Side-chain replacements in a minibinder against a metal-dependent transcriptional regulator

The target is a metal-dependent transcriptional regulator from Chloroflexota.

Target sequence: MKHDSFNESAEMYLKPISELADGDESISIAAIAGQLGISSVSATEMVHRLKDRGLLEHTQYKGVHLTDKGQRKANALIRAHHL

Starting minibinder: GTVEVFMAVDKNGNVESKSTSKSPKIIKKVKKLEKIVRKKVKKWFKKGLKKDFKVDEKELKKLGMSVEFDLPAPNESGGVLLMRVTVAEAAANN

In silico complex, binder last:
Amino acid sequence: MKHDSFNESAEMYLKPISELADGDESISIAAIAGQLGISSVSATEMVHRLKDRGLLEHTQYKGVHLTDKGQRKANALIRAHHL
Amino acid sequence: GTVEVFMAVDKNGNVESKSTSKSPKIIKKVKKLEKIVRKKVKKWFKKGLKKDFKVDEKELKKLGMSVEFDLPAPNESGGVLLMRVTVAEAAANN
């Protein structure tokens, strides 16, 4: 799998993660994988790409949640789809 | 560029991994790491996820690897320990 295609794909998951998280709830990486129909390792890679960009935070034993920056970017992507 | 490996290990010792490199050297190192973590993860799950999970730093240094862990929620079916492994650039340079 190409490195660049994963970076582009990672941002596309902000909208589904925002919808799955229902606010500021933490969600497990396994739940993200299941909801999106991807493997746990693919979800892990995506989560780490988003974490590296400051869009997600991870809390051990609880999972991930969107940062304020991540939520704002997810909202912007949702708006772009309506345009 | 940087070589990364993502791993998922469940409580039964089933391991899935994905590497950004297809190099046989990297694949061989990944399989060695899989053997190490399979045993340790099963033991850690049996102990009830009480404390930090870690891999022996000497073993990681021999493989040229560093690891970031994403520790699972213990109550979900298929609780899975997830890892981002970074391979040292000297071992990955071509």
């Amino acid at each position: 799998m190409k490195h660049d295609s994963f970076n582009e794909s990672a941002e596309m998951y902000l909208k589904p993660i925002s919808e799955l998280a229902d606010g500021d709830e933490s969600i497990s990486i396994a739940a993200i994988a299941g909801q999106l129909g991807i493997s746990s390792v693919s979800a892990t890679e995506m989560v780490h790409r988003l974490k590296d960009r400051g869009l997600l935070e991870h809390t051990q034993y609880k999972g991930v949640h969107l940062t304020d920056k991540g939520q704002r970017k997810a909202n912007a992507l949702i708006r772009a789809h309506h345009l | 560029g940087t070589v990364e490996v993502f791993m998922a290990v469940d409580k039964n010792g089933n391991v899935e991994s994905k590497s950004t490199s297809k190099s046989p050297k990297i694949i061989k190192k990944v399989k060695k790491l899989e053997k190490i973590v399979r045993k340790k993860v099963k033991k850690w799950f049996k102990k009830g996820l009480k404390k930090d999970f870690k891999v022996d730093e000497k073993e990681l240094k021999k493989l040229g690897m560093s690891v970031e862990f994403d520790l699972p929620a213990p109550n979900e079916s298929g609780g899975v320990l997830l890892m981002r492994v970074t391979v040292a650039e000297a071992a990955a340079n071509n």

All the structures and effects that follow are computed predictions, and none has been measured in the laboratory.

1. We begin with Ala8Ile and Lys50Asn, and predicted affinity falls sharply. Binder Ala8 only grazes target Ser40 and Val41, while binder Lys50 has no lasting contact. The mutant cannot be placed reliably on the target, so crowding by isoleucine is only a guess. The starting design remains the baseline.

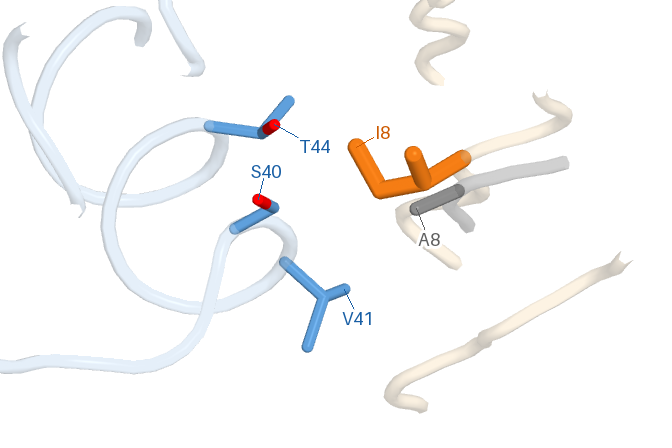
Ala8Ile near target Ser40, Val41 and Thr44, with the old side chain gray, the new one orange and target residues blue. In every panel, a dashed line is a polar contact in that particular model; only those that persist from model to model count as bonds in the text.

2. With Leu71Ile and Arg84Ile, the mutant scores below the baseline. The binder shifts, and loop residue 71 keeps its backbone hydrogen bond and packing with target Tyr61 but loses Gln60. Strand residue 84 now rests against target Thr44 and His48, without the charge to pair with target Asp52. Either loss could matter.

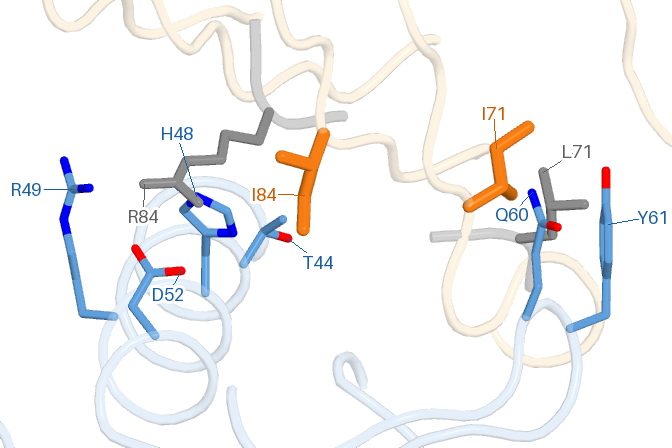
Leu71Ile and Arg84Ile with target Thr44, His48, Arg49, Asp52, Gln60 and Tyr61.

3. Computed binding goes down with Glu68Pro and Leu71Gln. Binder Glu68 lies against target His48 and forms a salt bridge with target Lys51, while Leu71 holds the target's Gln60–Tyr61 loop. In the shifted complex, neither new residue keeps a steady contact. Proline is uncharged and suits strands poorly, and polar glutamine may pack less well against tyrosine.

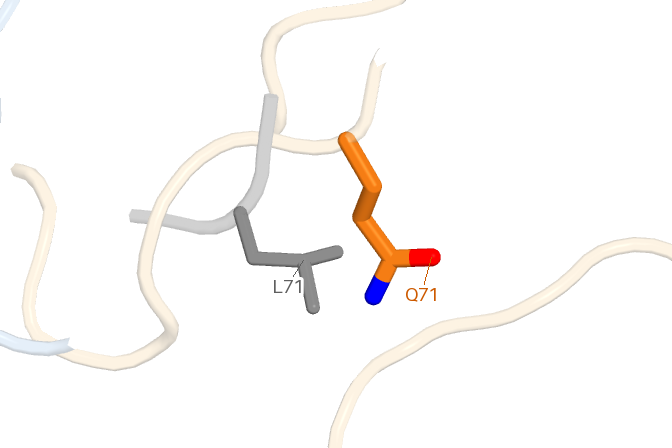
Leu71Gln, with the old binder laid onto the new pose and no target residue near enough to draw.

4. Ala8Val with Asp70Glu is predicted to be deleterious. Valine fits against target Ser40 and Val41, and the longer Glu70 bridges to target Lys51 while still hydrogen-bonding to His48. But it leaves target Ile29, and binder Leu71 loses its backbone bond to Gln60. The losses apparently outweigh the gains.

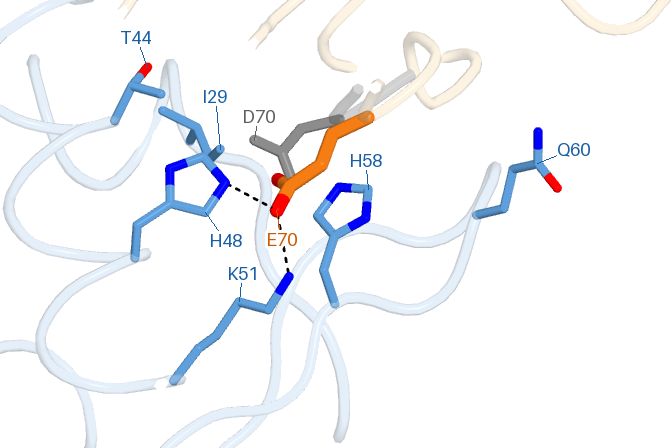
Asp70Glu among target Ile29, Thr44, His48, Lys51, His58 and Gln60.

5. The Glu4Met, Leu71Trp mutant scores far below the baseline. No reliable complex emerges. Methionine cannot reproduce the salt bridge from binder Glu4 to target Arg49, and tryptophan may be too bulky beside target Gln60 and Tyr61, but we cannot separate the two.

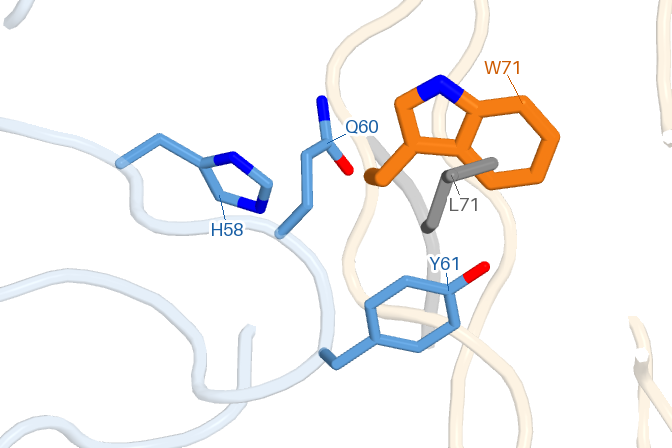
Leu71Trp, laid onto the earlier design's pose, with target His58, Gln60 and Tyr61.

6. Next come Leu82Ala and Met83Ala, and predicted affinity rises. Strand residue 82 trades contact with target Ile29 for Thr44, while residue 83 stays marginal. Binder Ala8 now settles against target Ser40 and Val41, and binder Val80 against Ser40. Smaller side chains may let the sheet sit closer to this target helix. Both replacements enter the baseline.

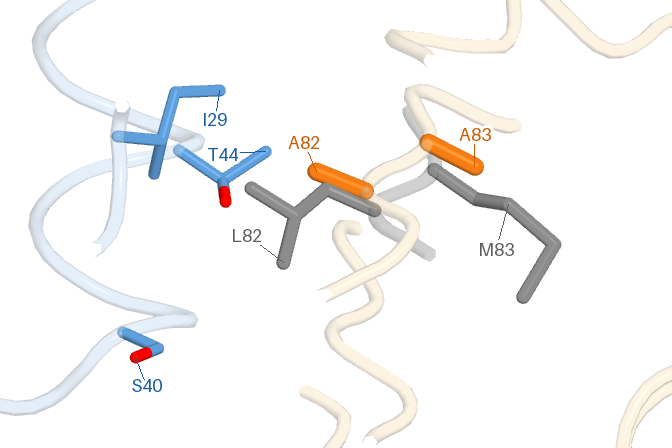
Leu82Ala and Met83Ala with target Ile29, Ser40 and Thr44.

7. Val80Tyr and Ala82Glu are predicted to destabilize the complex severely. Both larger side chains reach target Ile29 while keeping their earlier partners, Ser40 and Thr44 respectively. Yet binder Trp44 and Asp52 lose their contacts with target Tyr61. The added bulk, or a carboxylate beside hydrophobic Ile29, may be responsible.

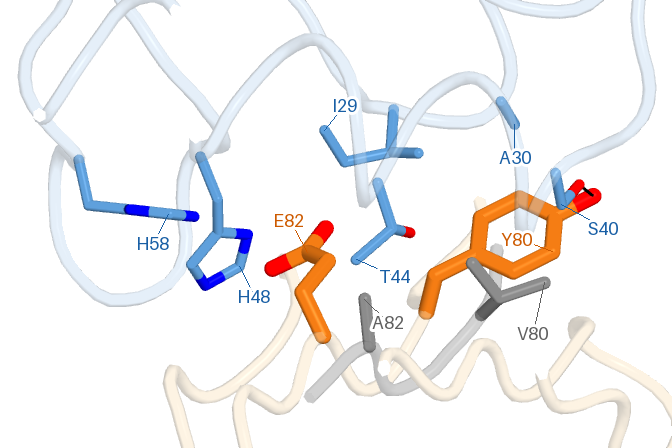
Ala82Glu and Val80Tyr with target Ile29, Ala30, Ser40, Thr44, His48 and His58.

8. For Glu68Gln with Phe69Arg, computed binding goes down steeply. Neutral glutamine gives up the contacts with target His48 and Lys51, and residue 69 loses its backbone hydrogen bond to target Gln60. The binder shifts, bringing its Asp70 near the target's Asp52, where the negative charges probably repel.

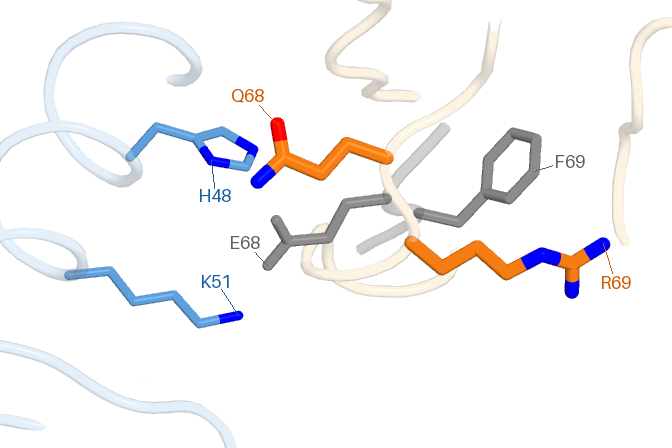
Glu68Gln and Phe69Arg with target His48 and Lys51.

9. Ser17Ala plus Pro74Leu scores well below the baseline. Before and after, these positions only brush target Val41 and Tyr61, so their own contacts do not explain it. Elsewhere, binder Glu68 loses target His48 and Lys51, and Phe69 loses Gln60. Perhaps the rigid proline helps shape the neighboring strand and loop.

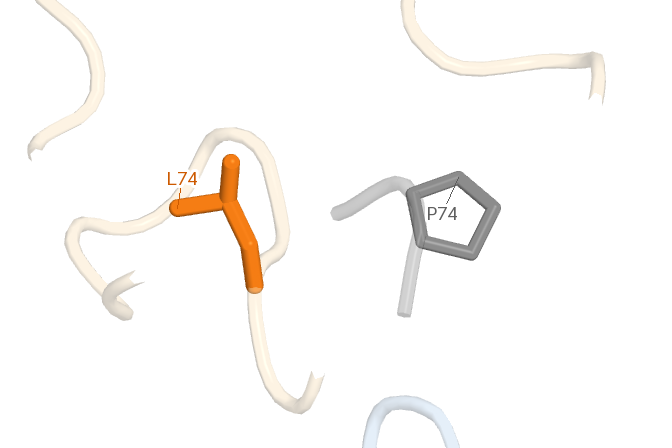
Pro74Leu, with the old binder laid onto the new pose and no target residue within drawing range.

10. Asp70Asn and Arg84Pro are predicted to be strongly deleterious. In the current baseline, binder Asp70 pairs with target Lys51, and binder Arg84 with target Asp52. The mutant lacks both charges and has no dependable bound arrangement. Proline also removes a backbone hydrogen-bond donor, which could disrupt the sheet.

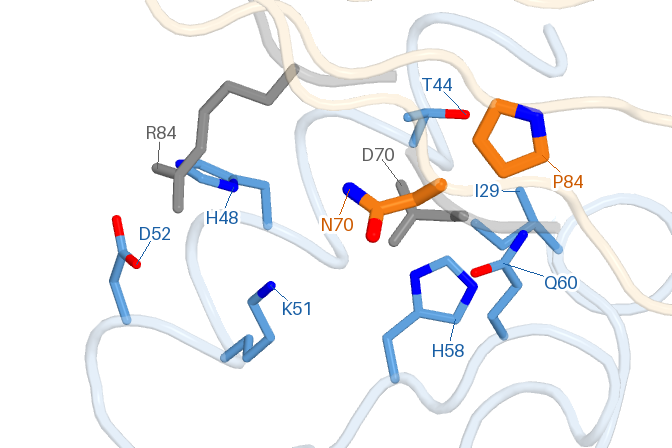
Asp70Asn and Arg84Pro with target Ile29, Thr44, His48, Lys51, Asp52, His58 and Gln60.

11. Make Phe6Thr and Gly78Phe, and predicted affinity falls a long way. The ring of binder Phe6 covers target Thr44, Glu45, His48 and Arg49, whereas loop residue Gly78 hardly meets target Ala30. No trustworthy complex is found. Threonine is probably too small to cover that helical surface, though losing a flexible glycine could also matter.

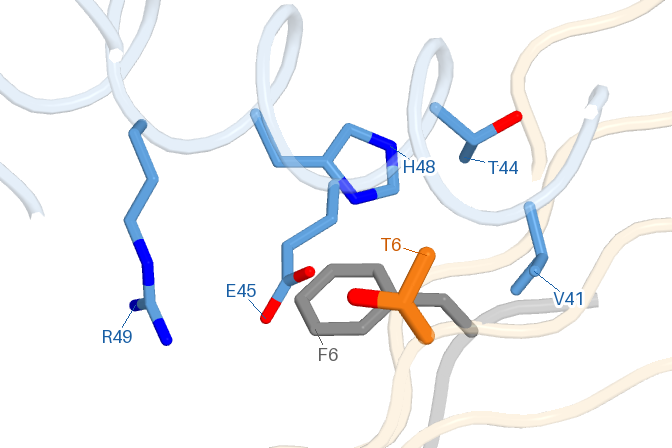
Phe6Thr with target Val41, Thr44, Glu45, His48 and Arg49.

12. Phe6Met with Trp44Asp sends computed binding far down. Again, the binder finds no convincing placement. Methionine is hydrophobic but lacks the flat ring of phenylalanine. Aspartate replaces a helical tryptophan that leans on target Tyr61 and may also support the binder's fold, so either replacement could be the cause.

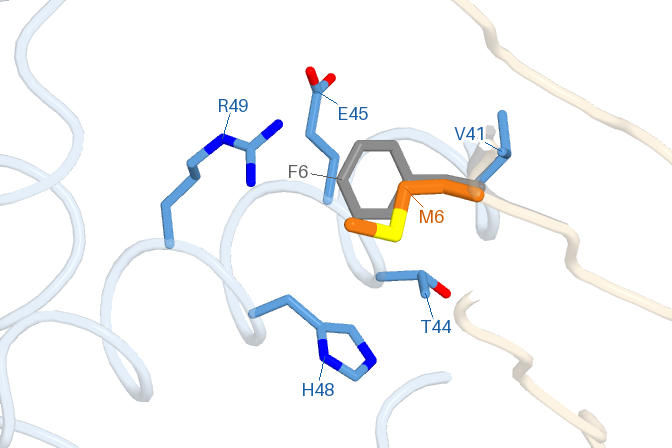
Phe6Met with target Val41, Thr44, Glu45, His48 and Arg49.

13. Ala73Ile and Gly78Phe together are predicted to be about neutral. Isoleucine turns a glancing loop contact into packing against target Ser28 and Lys62, while Phe78 still only skims Ala30. The baseline stays as it is. That Gly78Phe is tolerated here suggests Phe6Thr was the main problem in mutant 11.

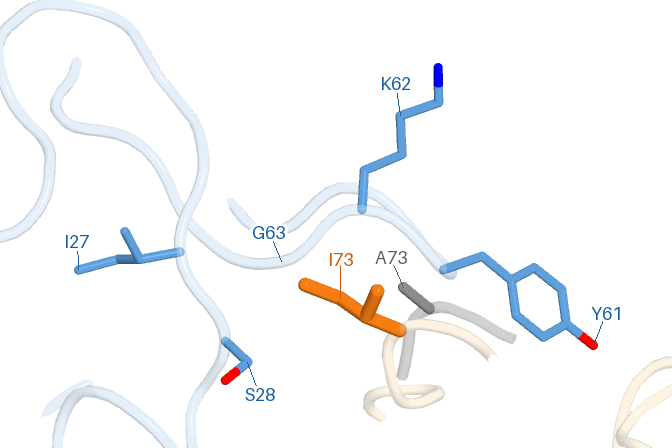
Ala73Ile with target Ile27, Ser28, Tyr61, Lys62 and Gly63.

14. The mutant carrying Phe53Tyr and Arg84Glu scores far below the baseline. Binder residue 53 loses a faint contact with target Tyr61. Glu84 hydrogen-bonds to target His48, but the salt bridge to target Asp52 is gone, as is binder Asp70's bond to His48. Reversing the charge should suit nearby target Arg49, yet any benefit seems too small to compensate.

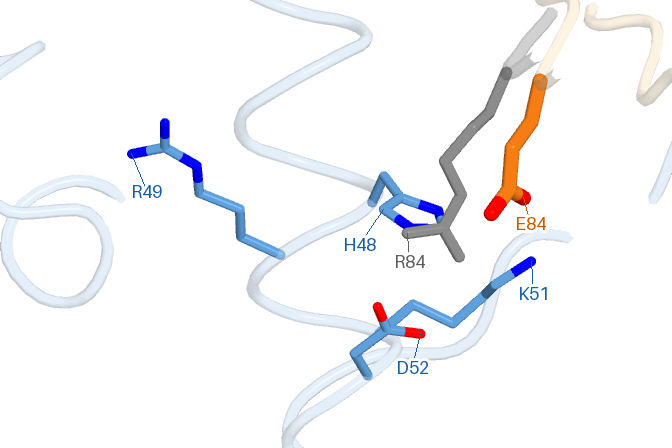
Arg84Glu with target His48, Arg49, Lys51 and Asp52.

15. Leu71Met and Val80Ile are predicted to stabilize the complex. Methionine preserves leucine's packing and backbone bonds with target Gln60 and Tyr61. Residue 80 moves from polar Ser40 to the target's Ile29, a plausible hydrophobic match, and binder Leu49 takes over from Trp44 against Tyr61. We cannot credit either replacement alone, and both join the baseline.

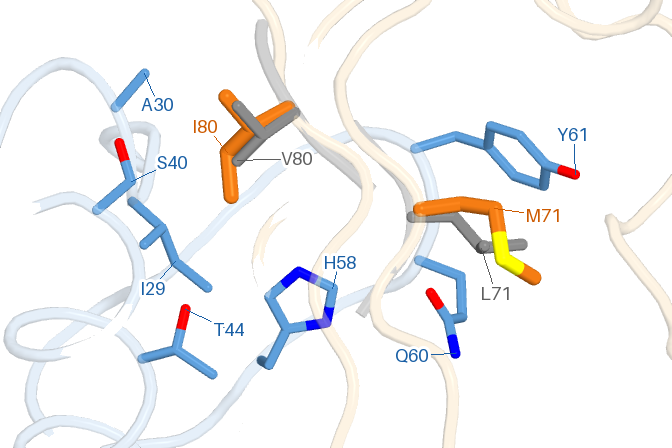
Leu71Met and Val80Ile with target Ile29, Ala30, Ser40, Thr44, His58, Gln60 and Tyr61.

16. With Ala82Ser and Arg84Leu, predicted affinity falls markedly. Serine adds a hydrogen bond to target Thr44, and leucine still lies against His48. However, the bridge to target Asp52 disappears, and binder Leu49 and Lys51 lose their hold on target Tyr61. Every mutant that lacks Arg84 does worse, which suggests its charge matters, although it is never replaced alone.

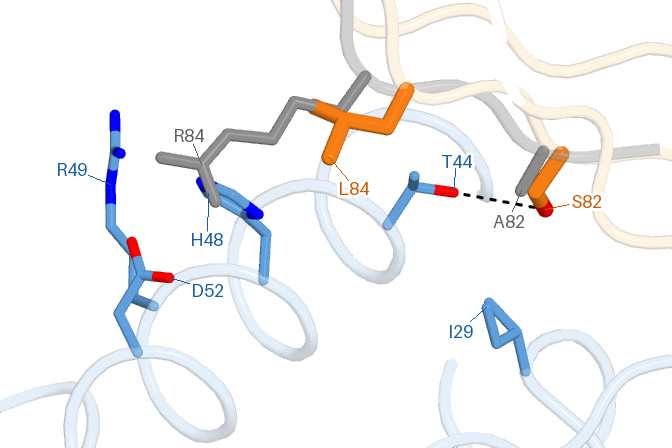
Arg84Leu and Ala82Ser with target Ile29, Thr44, His48, Arg49 and Asp52.

The best design overall is mutant 15, which carries Leu71Met, Val80Ile, Leu82Ala and Met83Ala. It scores far above the starting design, and its interface is predicted with confidence.

Final minibinder: GTVEVFMAVDKNGNVESKSTSKSPKIIKKVKKLEKIVRKKVKKWFKKGLKKDFKVDEKELKKLGMSVEFDMPAPNESGGILAARVTVAEAAANN

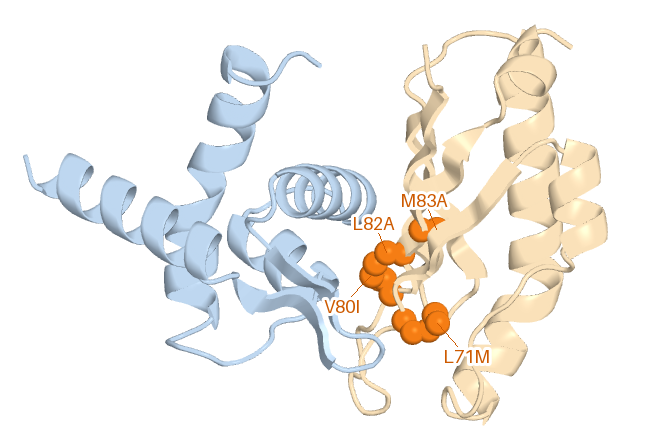
The final complex, with the target pale blue, the binder pale orange and the side chains that differ from the start as orange spheres.

So what does this target want? Along its helix from Ser40 to Asp52, the predictions favor a binder sheet with an aromatic ring at position 6 and small alanines at 8, 82 and 83. They also favor complementary charges: binder Glu4 for target Arg49, Lys18 for Glu45, Glu68 for Lys51 and Arg84 for Asp52. Binder Asp70 adds a hydrogen bond to target His48.

At the target's Gln60–Tyr61 loop, they favor backbone hydrogen bonds from binder residues 69 and 71, with methionine or leucine at 71 and Pro74 nearby. Target Ile29 appears to suit a medium-sized hydrophobic partner such as binder Ile80.

Since every replacement comes paired with another, these preferences are inferences. The predictions argue against removing the paired charges or Phe6, putting proline in the contacting strands, or placing bulky aromatics at 71 or 80. They also disfavor polar residues at 71 or 82, and gaining a local contact at the expense of the hold on target Gln60 and Tyr61.